A histidine between the two cysteines of a metal-binding motif marks one end of this site, a largely helical face of a heavy-metal-associated domain-containing protein from Betaproteobacteria.

The target sequence is: MYQFNVEGMTCDHCAASITRSVQSVDPKAAVAVDIPSEQVRVETARSLADIEAAIVEAGYTVNSRHD

The binder is an antibody Fv that starts as: VH: EVQLVQSGAEVKKPGESLKISCKGSGYKFAYSRIGWVRQMPGKGLEWMGMIRVRFSEIYYSEKFKVQVTISADKSISTAYLQWSSLKASDTAMYYCARLPLGGYNKTLYWGQGTLVTVSS VL: DIVMTQTPLSLSVTPGQPASISCRSSQSLLDDFGFQLLHWYLQKPGQSPQLLIYNASYRASGVPDRFSGSGSGTDFTLKISRVEAEDVGVYYCMQSLEFSLTFGQGTKVEIK

All structures here are computed rather than measured, and every effect reflects how a prediction rates the interface. Numbering is sequential along each chain, and residues without a heavy-chain or light-chain label belong to the target. Each mutant is compared with its parent, the best design so far.

We begin with heavy-chain R33I, L101Y and Y104L. The arginine rests against Glu57, the leucine grazes Ser17, Glu57 and Ala58, and the tyrosine meets His13 and Ser17. For this combination, predicted binding is lower. No reliable pose emerges to explain why.

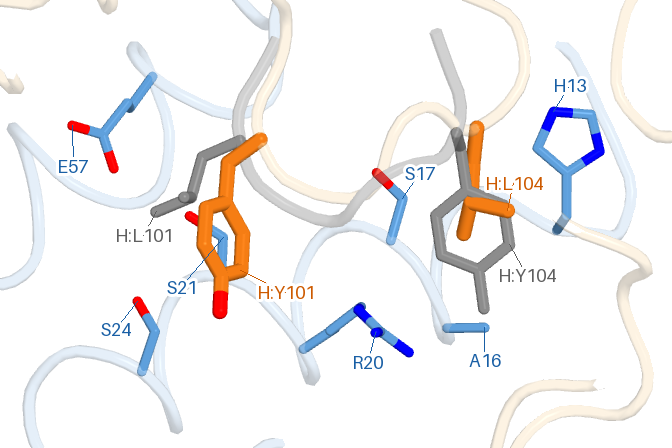
Heavy-chain L101Y and Y104L near His13, Ser17 and Glu57, with old side chains gray, new ones orange and target residues blue. The close-ups each come from a single predicted structure, whose polar contacts are dashed; the discussion ignores those that don't recur across predictions.

Heavy-chain G102F replaces a glycine that just brushes Ser17. With this substitution, the complex is expected to be less stable. The ring reaches Arg20 and Ser21, but the loop may need glycine's small size or flexibility more than added contact.

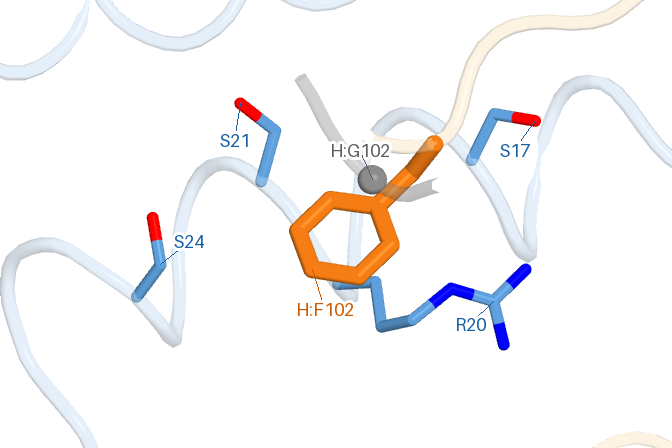
Heavy-chain G102F beside Ser17, Arg20 and Ser21.

Heavy-chain L101Y returns with light-chain L37E and Y54P, whose original residues lightly touch Arg20 and His13, respectively. The prediction is that the trio reduces binding. Its pose is uncertain, leaving the cause open.

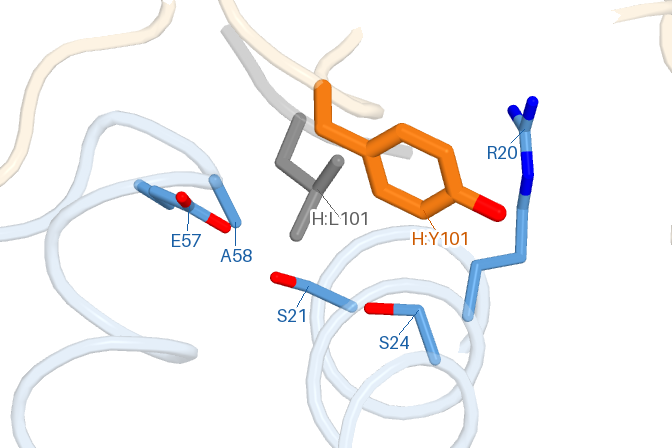
Heavy-chain L101Y near Arg20, Glu57 and Ala58.

Heavy-chain R33N and R52K accompany light-chain S96Y. Both arginines contact Glu57, the latter through a salt bridge while also hydrogen-bonding to Ser24, and the serine skims Arg20. Against the target, this mutant is predicted to perform worse than the parent. There is no dependable pose, though shorter side chains could plausibly loosen the hold on Glu57.

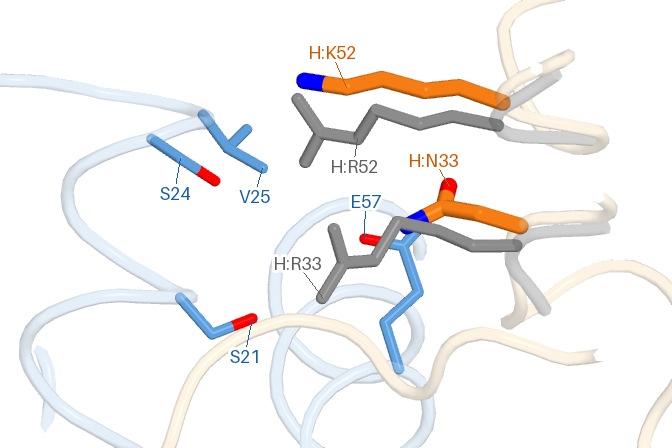
Heavy-chain R52K and R33N laid onto the parent's pose, near Ser24 and Glu57.

Light-chain N55S shortens an asparagine at the fringe of His13. For this substitution, computed binding is about steady, and the parent stays. Serine keeps the same marginal contact, so either small polar residue seems acceptable.

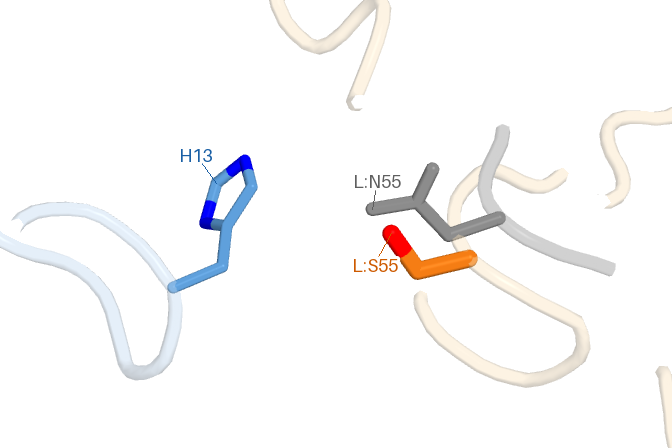
Light-chain N55S beside His13.

Light-chain F35D replaces a ring lying against His13 and Ala16. With aspartate there, the modelled complex is less stable. The new residue makes no lasting contact, probably being too short and polar to cover this patch.

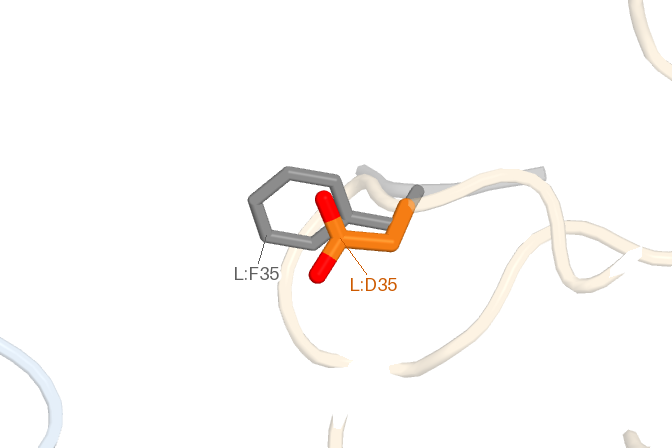
Light-chain F35D, with the parent laid onto the new pose and no target residue close enough to draw.

Heavy-chain Y104S removes the ring that meets His13 and Ser17. The prediction is enhanced binding, and this mutant becomes the parent. The serine hydrogen-bonds to the backbone of Ala58, and its own backbone bonds to Ser17. A smaller residue may let the loop settle closer.

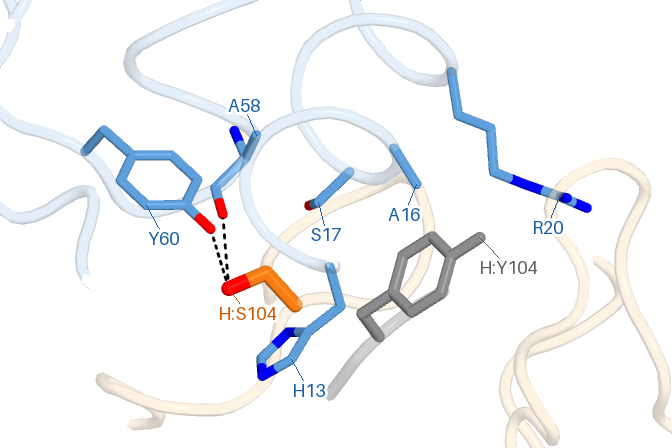
Heavy-chain Y104S among His13, Ser17 and Ala58.

Heavy-chain R33K, L99I and S104P alter the arginine on Glu57, a leucine without steady target contact, and that new serine. This mutant is predicted to perform far worse than the parent. Lysine still meets Glu57 and isoleucine stays off the target, while proline trades serine's hydrogen bonds for contact with Tyr60. Light-chain Tyr54 loses His13 and light-chain Leu97 loses Arg20, suggesting a disturbance that spreads across the interface.

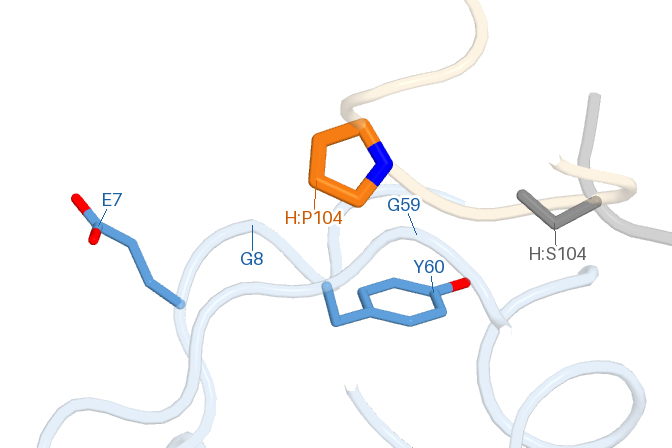
Heavy-chain S104P near Gly59 and Tyr60, with the parent laid onto the new pose.

Heavy-chain F55K replaces a phenylalanine nestled against Val25, Asp50 and Ala53. For this substitution, predicted binding is far lower. No trustworthy pose results, but a charged, flexible side chain is probably a poor match for the nonpolar valine and alanine.

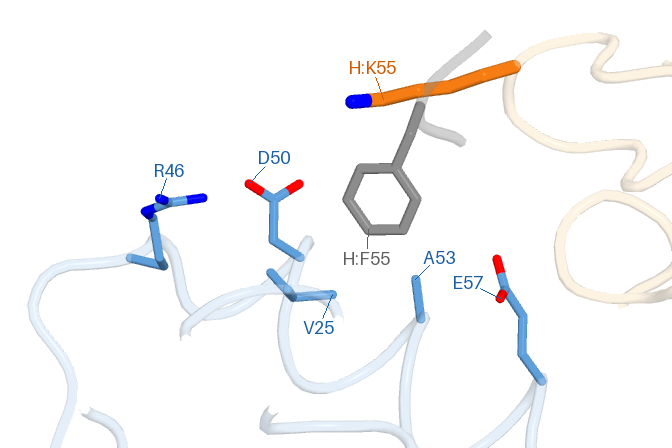
Heavy-chain F55K near Val25, Asp50 and Ala53.

Next come heavy-chain P100L, G103L and K106L. The proline grazes Glu57, Ala58 and Gly59, the glycine brushes Ser17, and the lysine leans on Tyr60. With these leucines, the complex is expected to be less stable. The first rests on Gly59, the second only skims His13 and Ser17, and the third loses Tyr60. Replacing proline and glycine may also upset the loop's shape.

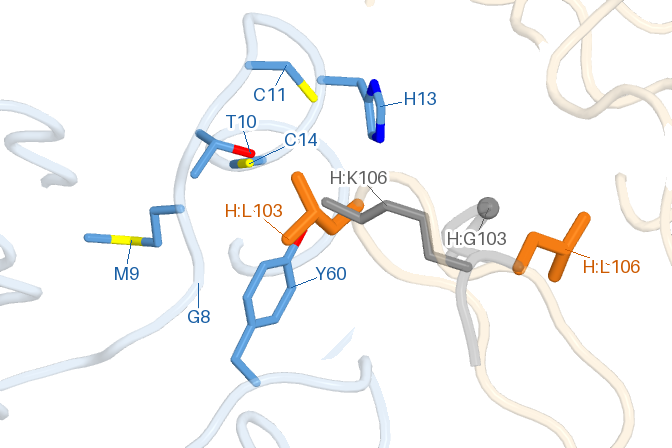
Heavy-chain G103L and K106L near His13 and Tyr60, with the parent laid onto the new pose.

Light-chain F33D replaces a ring spanning Ala16, Thr19 and Arg20. The prediction is sharply reduced binding. Aspartate forms a salt bridge with Arg20, but the binder shifts, and other light-chain aromatics lose contacts with Ala16 and His13. The charge pair apparently cannot replace that packing.

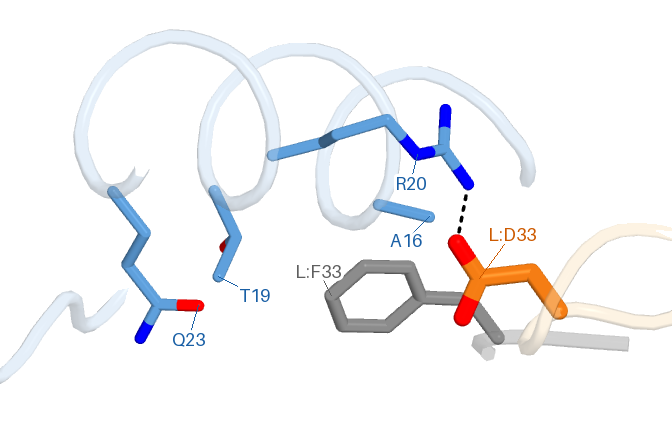
Light-chain F33D beside Ala16, Thr19 and Arg20.

Heavy-chain R54Y is paired with heavy-chain L99I. The arginine lies against Ala49 and Ala53 and forms a salt bridge with Asp50, while the leucine has no steady contact. This mutant is predicted to outperform the parent, and both substitutions carry forward. Tyrosine hydrogen-bonds to Asp50 and covers it and Ala53, perhaps suiting this mixed surface, while isoleucine remains off the target. Heavy-chain Arg52 gains packing against Glu57, although heavy-chain contacts with Glu52 lapse and light-chain Phe33 leaves Arg20.

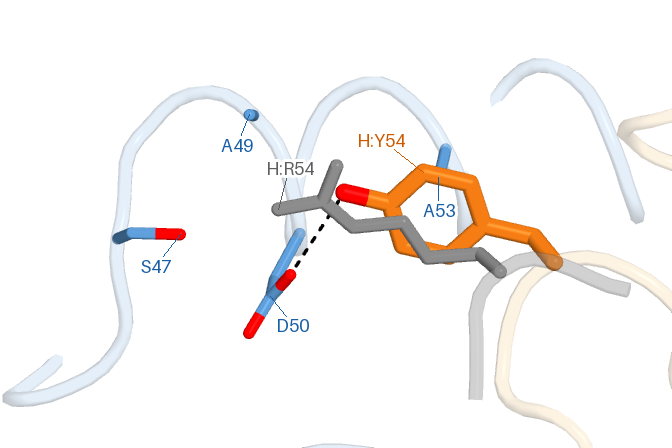
Heavy-chain R54Y near Ala49, Asp50 and Ala53.

Heavy-chain V53P and Y54R change a valine with no steady contact and the tyrosine on Asp50 and Ala53. For this pair, computed binding is lower. Arginine recovers its old contacts, but heavy-chain Arg52 loses its packing against Glu57 and light-chain Asn55 loses His13. Either the missing ring or proline's backbone constraint could be responsible.

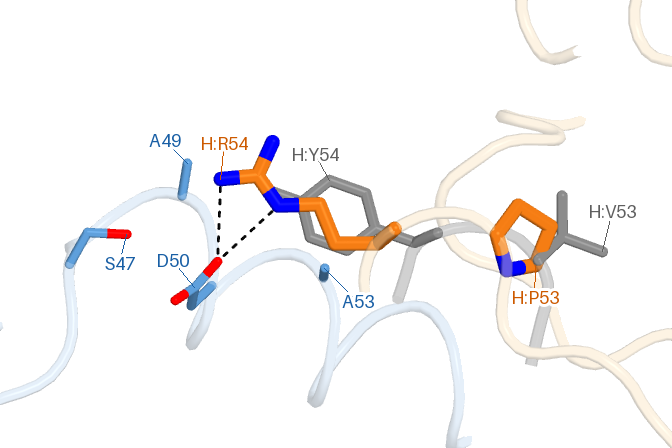
Heavy-chain Y54R and V53P near Asp50 and Ala53.

Heavy-chain R33K and S104P now join light-chain S96W. In this parent, the arginine hydrogen-bonds to Ser21 and forms a salt bridge with Glu57, and neither serine holds a steady contact. With these substitutions, the modelled complex is more stable, and the mutant becomes the parent. Lysine keeps only packing against Glu57, proline grazes Gly8 and Thr10, and tryptophan finds no steady partner. Heavy-chain Phe55 now reaches Glu57, but the contacts hardly explain the gain. The same heavy-chain pair appeared in a mutant that fared badly, so its context seems to matter.

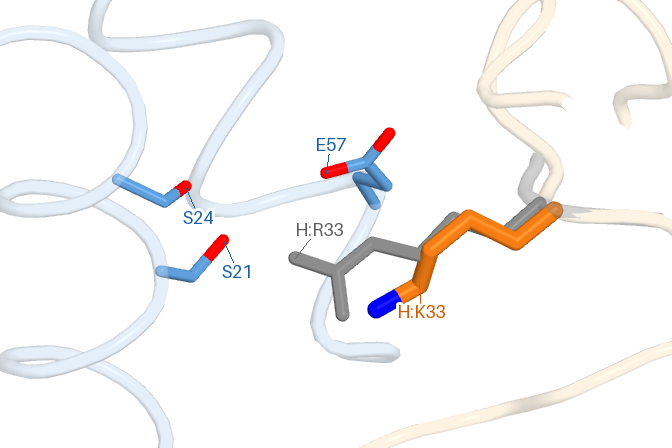
Heavy-chain R33K beside Ser21, Ser24 and Glu57.

Heavy-chain R52N and light-chain F33T replace the arginine linking Ser24 and Glu57 and the ring on Ala16 and Thr19. The prediction is greatly reduced binding. No pose is reliable, and either shortened side chain might fail to reach its partners.

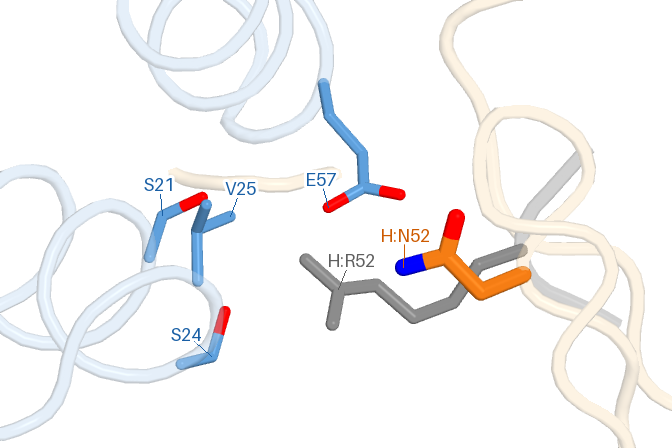
Heavy-chain R52N laid onto the parent's pose, near Ser24 and Glu57.

Heavy-chain F55K and G102V change the ring on Val25, Asp50, Ala53 and Glu57 and a glycine whose backbone bonds to that of Ala58. This mutant is predicted to fare far worse than the parent. Lysine pairs with Asp50 but sits near the positive Arg46, and valine loses Ala58. The binder shifts, and heavy-chain Arg52 releases Ser24. Lost packing and charge repulsion probably both contribute.

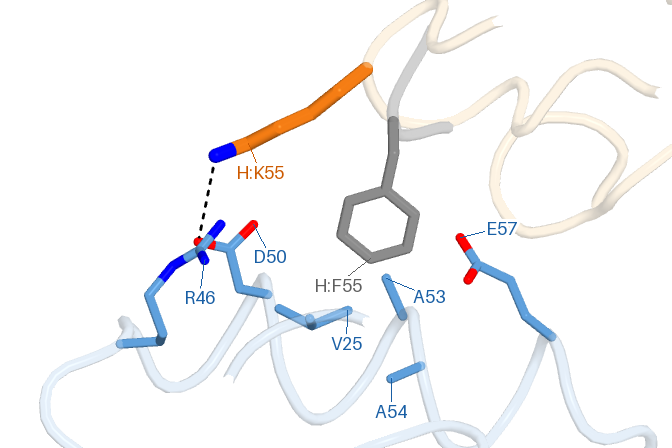
Heavy-chain F55K among Val25, Arg46 and Asp50.

Heavy-chain Y54L and light-chain Y54E each replace a tyrosine, the first on Asp50 and Ala53, the second on His13. For this pair, predicted binding is far lower. The pose is unresolved, though leucine cannot supply a side-chain hydrogen bond and glutamate offers histidine no ring.

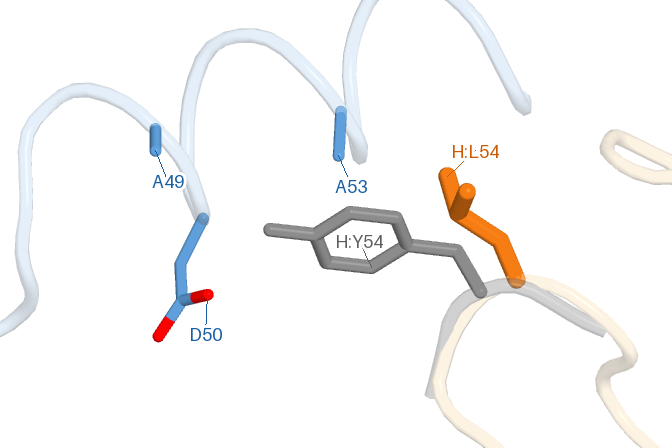
Heavy-chain Y54L near Ala49, Asp50 and Ala53.

Heavy-chain Y54R alone exchanges the tyrosine on Asp50 and Ala53 for the original arginine. With this substitution, the complex is expected to be far less stable. The salt bridge to Asp50 returns and Ala53 stays covered, but heavy-chain Phe55 loses Glu57. This isolates the tyrosine's value, which may lie partly in positioning the neighbouring ring.

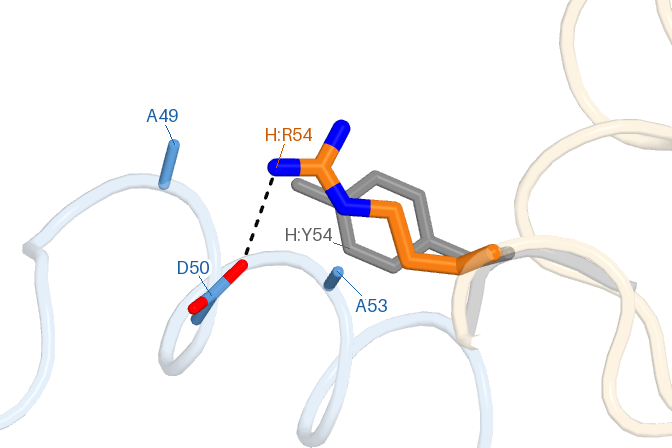
Heavy-chain Y54R beside Ala49, Asp50 and Ala53.

The best design carries heavy-chain R33K, R54Y, L99I and Y104P with light-chain S96W, and is predicted to bind far better than the start. Its sequence is: VH: EVQLVQSGAEVKKPGESLKISCKGSGYKFAYSKIGWVRQMPGKGLEWMGMIRVYFSEIYYSEKFKVQVTISADKSISTAYLQWSSLKASDTAMYYCARIPLGGPNKTLYWGQGTLVTVSS VL: DIVMTQTPLSLSVTPGQPASISCRSSQSLLDDFGFQLLHWYLQKPGQSPQLLIYNASYRASGVPDRFSGSGSGTDFTLKISRVEAEDVGVYYCMQWLEFSLTFGQGTKVEIK

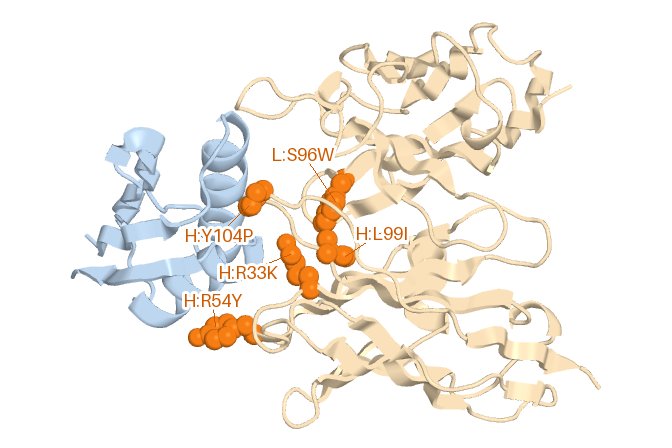
The whole final complex, with the target pale blue, the binder pale orange and side chains that differ from the start as orange spheres.

Against this target, the predictions favor aromatic packing at both ends of the helical face. At one end, they prefer heavy-chain Tyr54, hydrogen-bonded to Asp50, and heavy-chain Phe55, covering Val25 and Ala53. At the other, they prefer light-chain Phe33 and Phe35 around Ala16, with light-chain Tyr54 and Tyr58 also resting against His13. Between these patches, heavy-chain Arg52 links Ser24 and Glu57 and looks worth keeping, although it is only ever replaced alongside other residues. Glycine is favored at heavy-chain position 102, and something smaller than tyrosine at heavy-chain position 104.

The predictions argue against crowding that glycine-bearing loop and, above all, against trading these rings for charged side chains, even when the trade creates a salt bridge to Arg20 or Asp50.